User: An exposed leucine sits between an aspartate and an arginine on my target, an FF domain-containing protein from Pentapetalae. How does my 66-residue minibinder meet it?

Target: MTDSRIHCGLLPLKKAAEEKAQARRDAASASFKSMLKEQGDITFNSRWSKVKESLRDDLRYKSMKHEDREFLFNEYISELKAAEHAAERETRAKRDEQEKLW

Starting design: SSPSAAELRRMIRAARRRRRRNFRVLRRERAAGQASPDFREIAKSTIRRLNRRIRRLRRLLAAAQN

Computed backbone of the complex, before any changes:
């Protein structure tokens, strides 16, 4: 009694809708991180409880789910920590190279 | 304690800057095809809240100047 034509016709539409929804979530995440970079005063020592007060009326903040906001902030903090460690390694490598020359 | 007139003016300017930023974000997301119905409703709600805040601050500023 089930018409298989109906089921087959719905699958491509659901997949396309899911891909579009995923693209929107990715764009929202990128916008949220861009908002964090825009602040300019966020360091790896910054606390979410303090930072979020200045962001409450930003659409990029508001369009992100509450549970995802702190997660993305912590990812950004991790990126800042990694950049600091990479800079330290580069400085050490330059000093070591200078010592080899003379 | 109550904000001074100068402080109220700074708060109004900051809220207007945030409102302009939100309109630019909305325009960019619309152009990129990323402004879902849910996103547009959040944008309306956010801008309405900022408009109400600006109106309230302007009323407080008027009272502080009298």
């Amino acid at each position: 009694m089930t018409d298989s034509r109906i089921h087959c016709g719905l699958l491509p539409l659901k997949k396309a809708a899911e891909e579009k929804a995923q693209a929107r979530r990715d764009a929202a995440s990128a916008s949220f991180k861009s908002m964090l970079k825009e602040q300019g005063d966020i360091t790896f020592n910054s606390r979410w409880s303090k930072v979020k007060e200045s962001l409450r009326d930003d659409l990029r903040y508001k369009s992100m789910k509450h549970e995802d906001r702190e997660f993305l902030f912590n990812e950004y903090i991790s990126e800042l920590k990694a950049a600091e460690h990479a800079a330290e390694r580069e400085t050490r490598a330059k000093r070591d190279e200078q010592e080899k020359l003379w | 304690s109550s904000p001074s007139a100068a402080e109220l003016r700074r708060m109004i300017r900051a809220a207007r800057r945030r409102r302009r930023r939100n309109f630019r974000v909305l325009r960019r997301e619309r152009a990129a095809g990323q402004a879902s119905p849910d996103f547009r409703e959040i944008a309306k709600s956010t801008i309405r809240r900022l408009n109400r805040r600006i109106r309230r601050l302007r009323r407080l500023l008027a009272a502080a100047q009298n």

Expert: That is target Leu59, and binder Asn22, Val25, Phe39 and Ala43 gather around it from two helices. Nearby, the target has an acidic loop bearing Asp57 and Asp58, and a helix presenting Ala27 and Ser31. All structures and binding outcomes here are computed predictions, not measurements.

User: What does p.Arg28Tyr do in the binder's first helix?

Expert: It is predicted to be very harmful. Binder Arg28 lies near target Arg60, so removing its charge might seem attractive, yet the tyrosine variant cannot be placed reliably on the target. The contacts do not explain why.

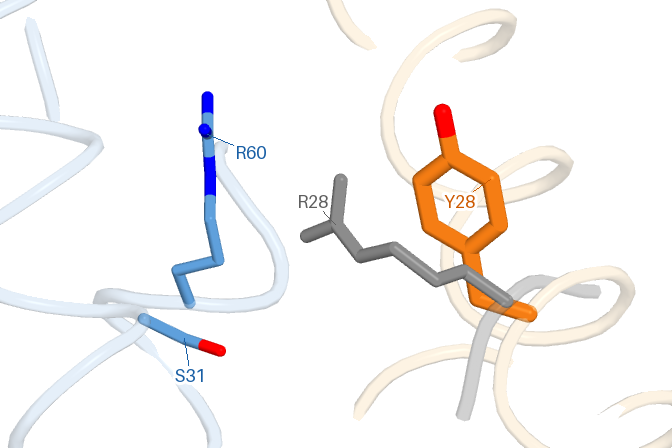
The p.Arg28Tyr variant overlaid on the earlier pose near target Ser31 and Arg60, with the old side chain gray, the new one orange and target residues blue. Only one of the repeated predictions is pictured each time, with dashes for its possible hydrogen bonds; the text goes by what most predictions agree on, which may be fewer bonds.

User: And p.Arg18Ala, in the same helix?

Expert: This change is expected to enhance affinity, and the variant becomes the working design. Arginine hydrogen-bonds to the backbone of target Ser54 and forms a salt bridge with Asp58, but also sits near the target's positive Arg60. Alanine only grazes target Asp57. Relief from repulsion or crowding may outweigh the lost bonds.

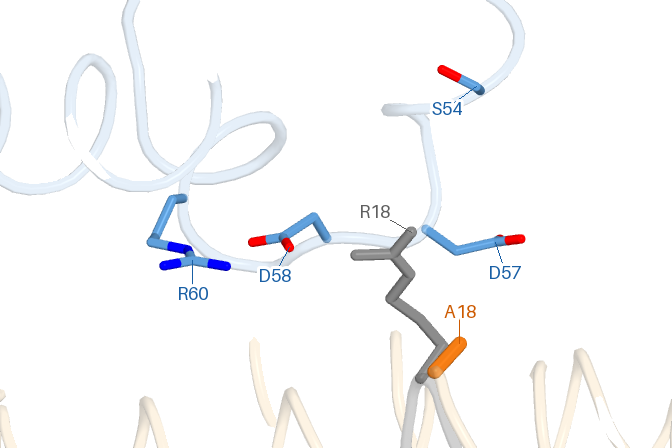
The p.Arg18Ala change beside target Ser54, Asp57, Asp58 and Arg60.

User: What about p.Arg24Ala/p.Glu29Gln/p.Gln34Ile/p.Leu50Ile, spanning both helices and their connecting loop?

Expert: The modelled interaction gets weaker. Binder position 24 has no lasting contact either way, while 29 still hydrogen-bonds to target Ser31, 34 still meets Ala27 and 50 still meets Asp57. With the same partners throughout, no single change can be blamed.

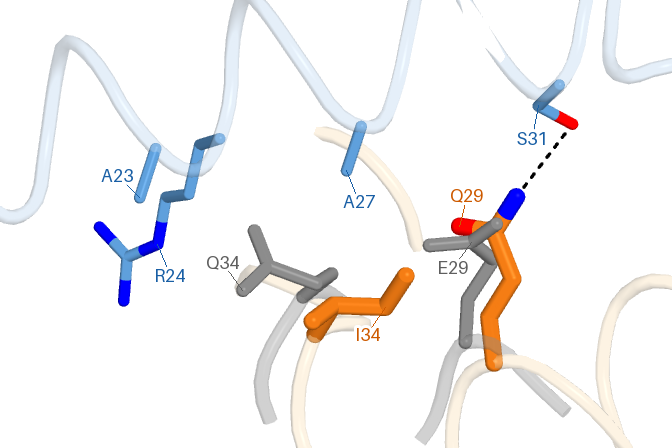
The p.Glu29Gln/p.Gln34Ile changes with target Ala23, Arg24, Ala27 and Ser31.

User: How does p.Glu29Asn/p.Gln34Asp/p.Phe39Ser/p.Arg49Lys fare?

Expert: It is predicted to be strongly deleterious, leaving no dependable binding arrangement. In the working design, Phe39 rests against target Leu59 and Ser63, and a small polar serine would cover them poorly. That is a plausible cause, but the other three changes could contribute.

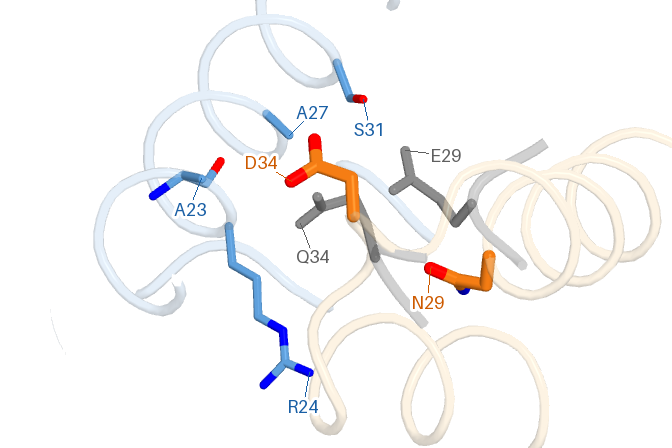
The p.Glu29Asn/p.Gln34Asp changes superimposed on the earlier pose, near target Ala23, Arg24, Ala27 and Ser31.

User: What happens with p.Glu29Asp alone?

Expert: It is expected to reduce affinity. The glutamate's hydrogen bond to target Ser31 disappears, and aspartate finds no stable partner. It has the same charge but is one carbon shorter, which suggests that reach matters here.

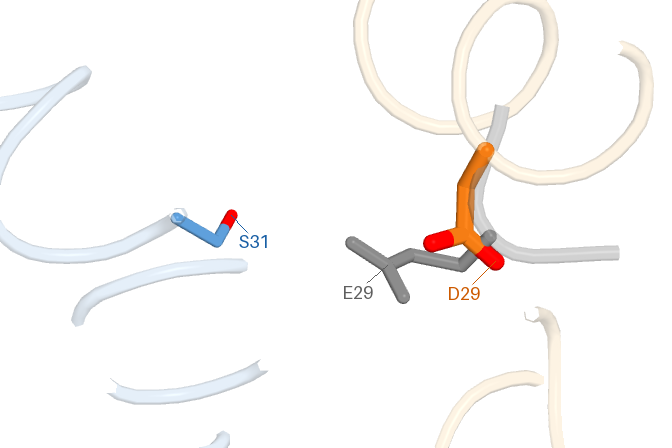
The p.Glu29Asp change near target Ser31.

User: And p.Leu50Tyr, in the second helix?

Expert: The modelled interaction gets much weaker. Leucine lies against target Asp57, whereas with tyrosine the binder's placement becomes uncertain. The large, rigid ring may not fit beside the target's loop.

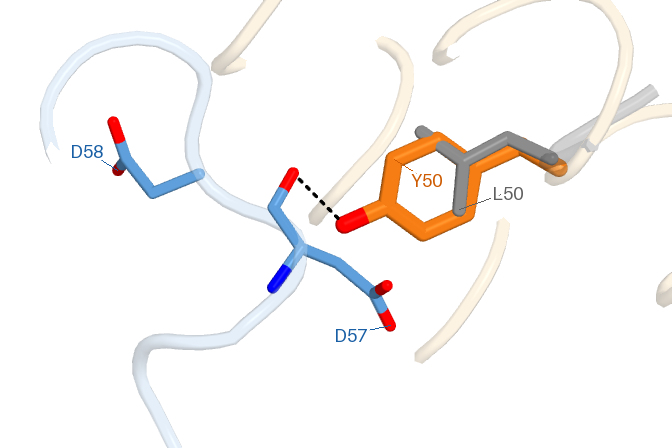
The p.Leu50Tyr change with target Asp57 and Asp58.

User: What about p.Thr46Leu, one turn earlier?

Expert: It is predicted to be beneficial and joins p.Arg18Ala in the working design. Threonine touches only target Leu59, while leucine also reaches Asp57 and Lys62, and binder Ile42 gains contact with Leu59. The longer nonpolar side chain probably covers the target's leucine better while resting on the carbon portions of its charged neighbours.

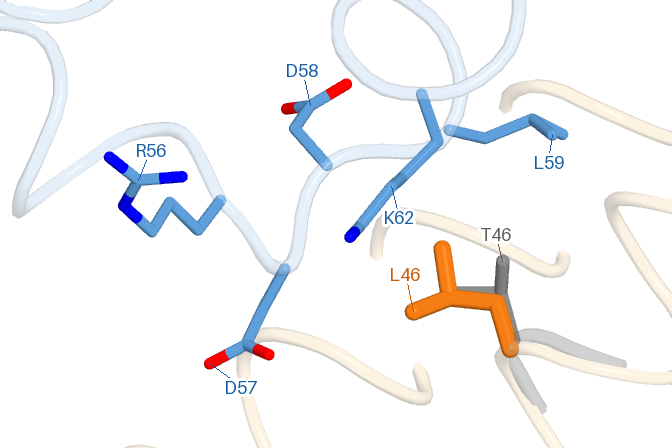
The p.Thr46Leu change among target Arg56, Asp57, Asp58, Leu59 and Lys62.

User: Does p.Ile42Thr, on that same helix, make a difference?

Expert: It is predicted to be neutral, so the working design keeps isoleucine. Threonine loses contact with target Ser63 but retains Leu59 and Lys62, which appears to be enough.

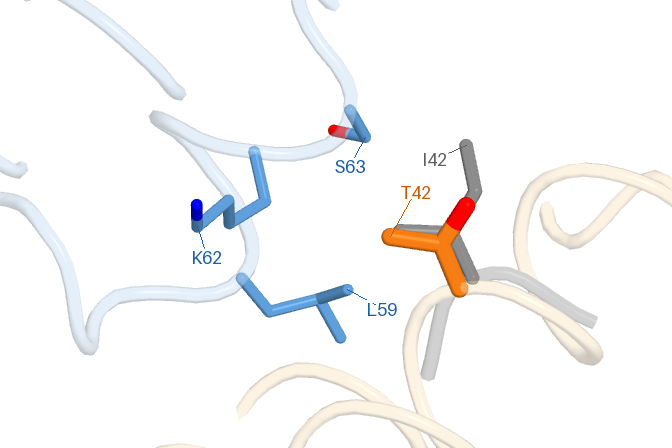
The p.Ile42Thr change beside target Leu59, Lys62 and Ser63.

User: What comes of p.Glu29Phe/p.Gln34Val/p.Arg40Glu/p.Ile42Thr?

Expert: The modelled interaction gets stronger, and all four changes enter the working design. Binder Phe29 trades the hydrogen bond to target Ser31 for packing across Ala27, Ala28 and Ser31. In the binder's loop, Val34 keeps glutamine's contacts with target Arg24 and Ala27 and adds Ala23. Binder position 40 has no regular partner before or after, and Thr42 meets the same residues as isoleucine. Nonpolar cover for the alanine-rich target helix is a reasonable explanation, though neither Phe29 nor Val34 is tested alone.

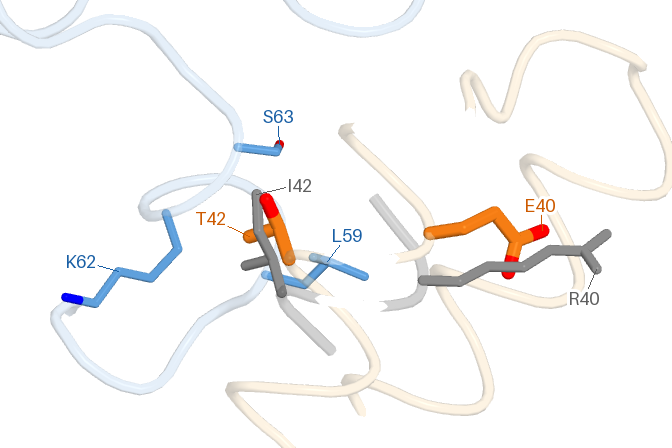
The p.Arg40Glu/p.Ile42Thr changes with target Leu59, Lys62 and Ser63.

User: How about p.Gly33Trp in the loop?

Expert: It is predicted to be harmless but brings no gain, and is not kept. Neither glycine nor tryptophan engages the target consistently, so the added bulk seems to go unused.

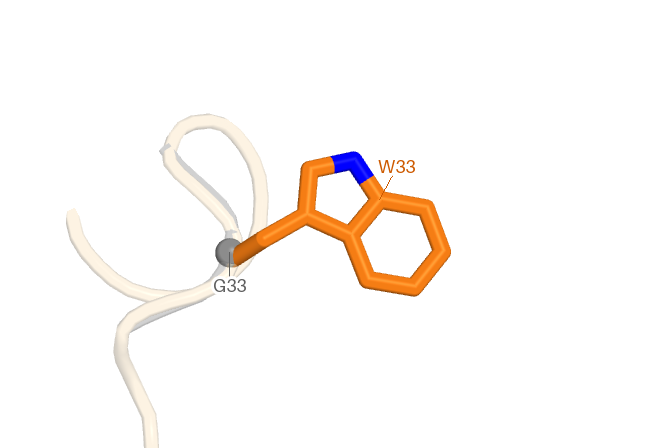
The p.Gly33Trp change, with no target residue near enough to draw.

User: What does p.Leu46Phe do?

Expert: It is expected to reduce affinity sharply. Like leucine, the ring touches target Asp57, Asp58, Leu59 and Lys62. However, binder Thr42 loses target Ser63, and binder Arg49 is no longer near target Lys62, suggesting that the extra bulk shifts the second helix.

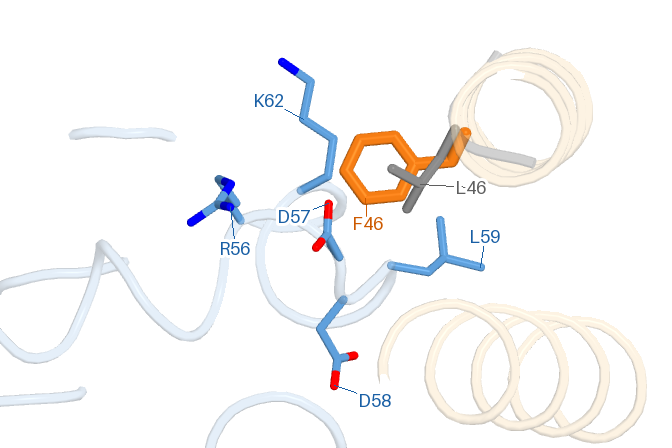
The p.Leu46Phe change among target Arg56, Asp57, Asp58, Leu59 and Lys62.

User: And p.Arg49Leu, a turn further along?

Expert: The modelled interaction stays about the same, and arginine remains. Leucine removes a positive charge near target Lys62 but makes no lasting contact itself. That repulsion apparently costs little.

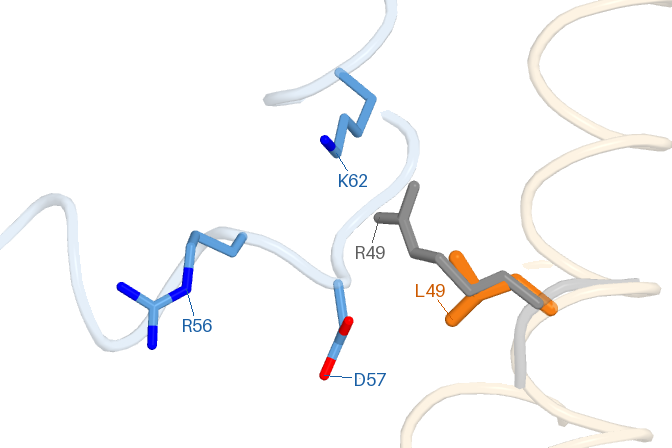
The p.Arg49Leu change near target Arg56, Asp57 and Lys62.

User: Back in the first helix, what about p.Arg21Lys?

Expert: This is predicted to be neutral and is not carried forward. In the working design, Arg21 forms a salt bridge with target Asp58 while lying near Arg60. Lysine loses the bridge and keeps the like-charged neighbour, so the bridge seems dispensable.

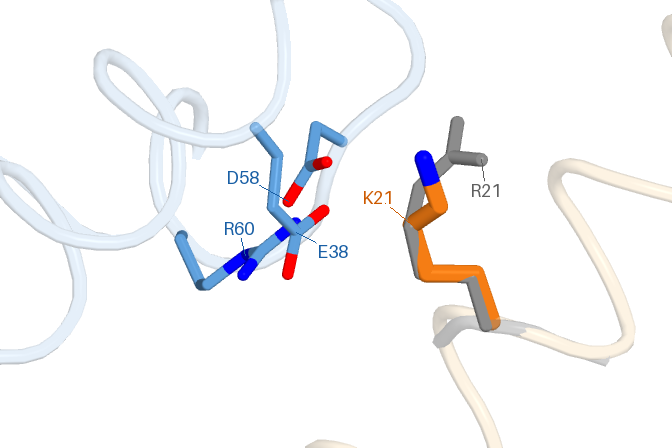
The p.Arg21Lys change with target Glu38, Asp58 and Arg60.

User: How does p.Val25Ile compare?

Expert: Expected affinity is essentially unchanged, so valine stays. Both branched side chains sit against target Leu59 and Arg60, and the extra carbon finds no new partner.

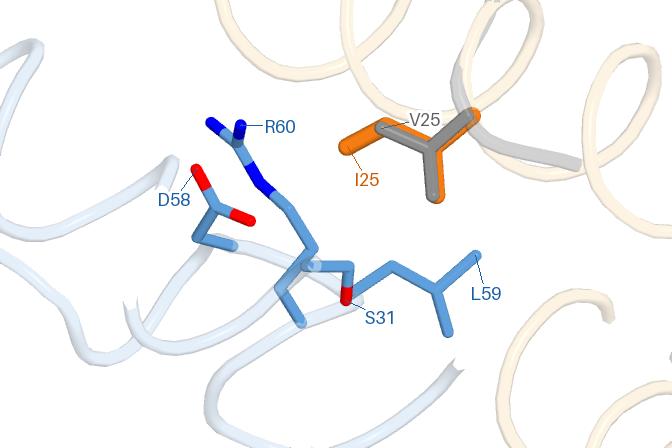
The p.Val25Ile change beside target Ser31, Asp58, Leu59 and Arg60.

User: What happens with p.Val25Asn/p.Phe29His/p.Leu46Asn/p.Leu50Arg?

Expert: The combination is predicted to be severely harmful, and no trustworthy complex emerges. In the working design, Val25 and Leu46 flank target Leu59, Phe29 covers target Ala27 and Ala28, and Leu50 meets target Asp57. Making all four more polar probably removes much of the drive to bury this face, although their individual effects cannot be separated.

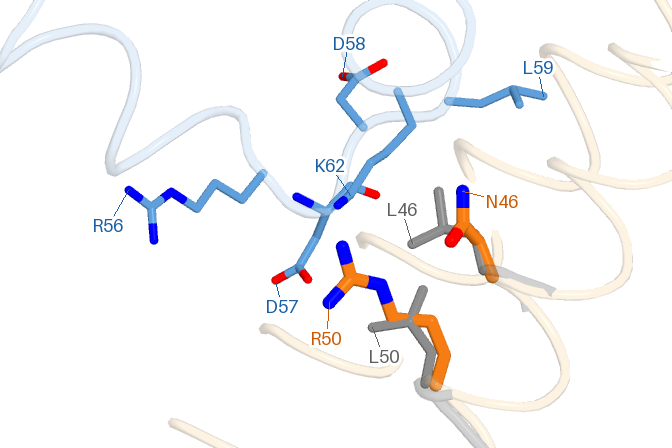
The p.Leu46Asn/p.Leu50Arg changes overlaid on the earlier pose, with target Arg56, Asp57, Asp58, Leu59 and Lys62.

User: And p.Leu46Tyr?

Expert: The modelled interaction gets far weaker. Tyrosine keeps leucine's partners and adds a hydrogen bond to the backbone of target Arg56. Yet, as with phenylalanine, binder Thr42 parts from target Ser63 and binder Arg49 from target Lys62. An aromatic ring seems too bulky here, even with an extra bond.

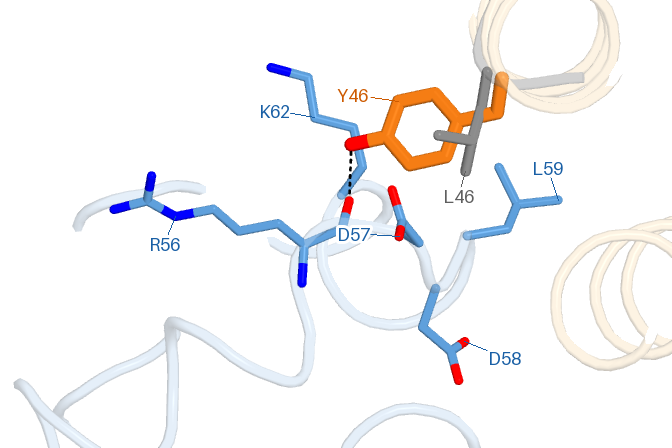
The p.Leu46Tyr change among target Arg56, Asp57, Asp58, Leu59 and Lys62.

User: Which design comes out best overall?

Expert: The working design carrying p.Arg18Ala/p.Glu29Phe/p.Gln34Val/p.Arg40Glu/p.Ile42Thr/p.Thr46Leu. Its predicted interaction is far better than the starting design's, and its interface is modelled with confidence.

Final design: SSPSAAELRRMIRAARRARRRNFRVLRRFRAAGVASPDFEETAKSLIRRLNRRIRRLRRLLAAAQN

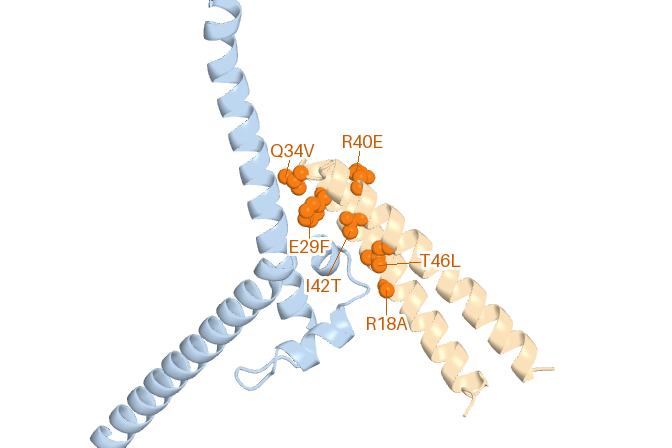
The whole final complex, with the target pale blue, the binder pale orange and side chains that differ from the start as orange spheres.

User: So what does this target want from a binder?

Expert: The predictions favor a snug, mostly nonpolar surround for target Leu59, built from binder Val25, Phe39, Ala43 and Leu46. Position 46 looks particularly selective, with leucine preferred over threonine and strongly over phenylalanine or tyrosine. Position 25 accepts valine or isoleucine, and 42 isoleucine or threonine. Binder Phe29 and Val34, favored as part of a group, extend the nonpolar cover to the target's alanine-rich helix.

Around the acidic loop, the predictions favor alanine over arginine at binder position 18, and leucine at 50. Binder Asn22 hydrogen-bonds to the target backbone and binder Arg53 pairs with target Asp57, though neither is varied.

The predictions argue against aromatic rings at binder position 46, tyrosine at 28 or 50, aspartate at 29, and making the nonpolar face broadly polar. On this target, they appear to reward well-fitted packing more than an added hydrogen bond or salt bridge.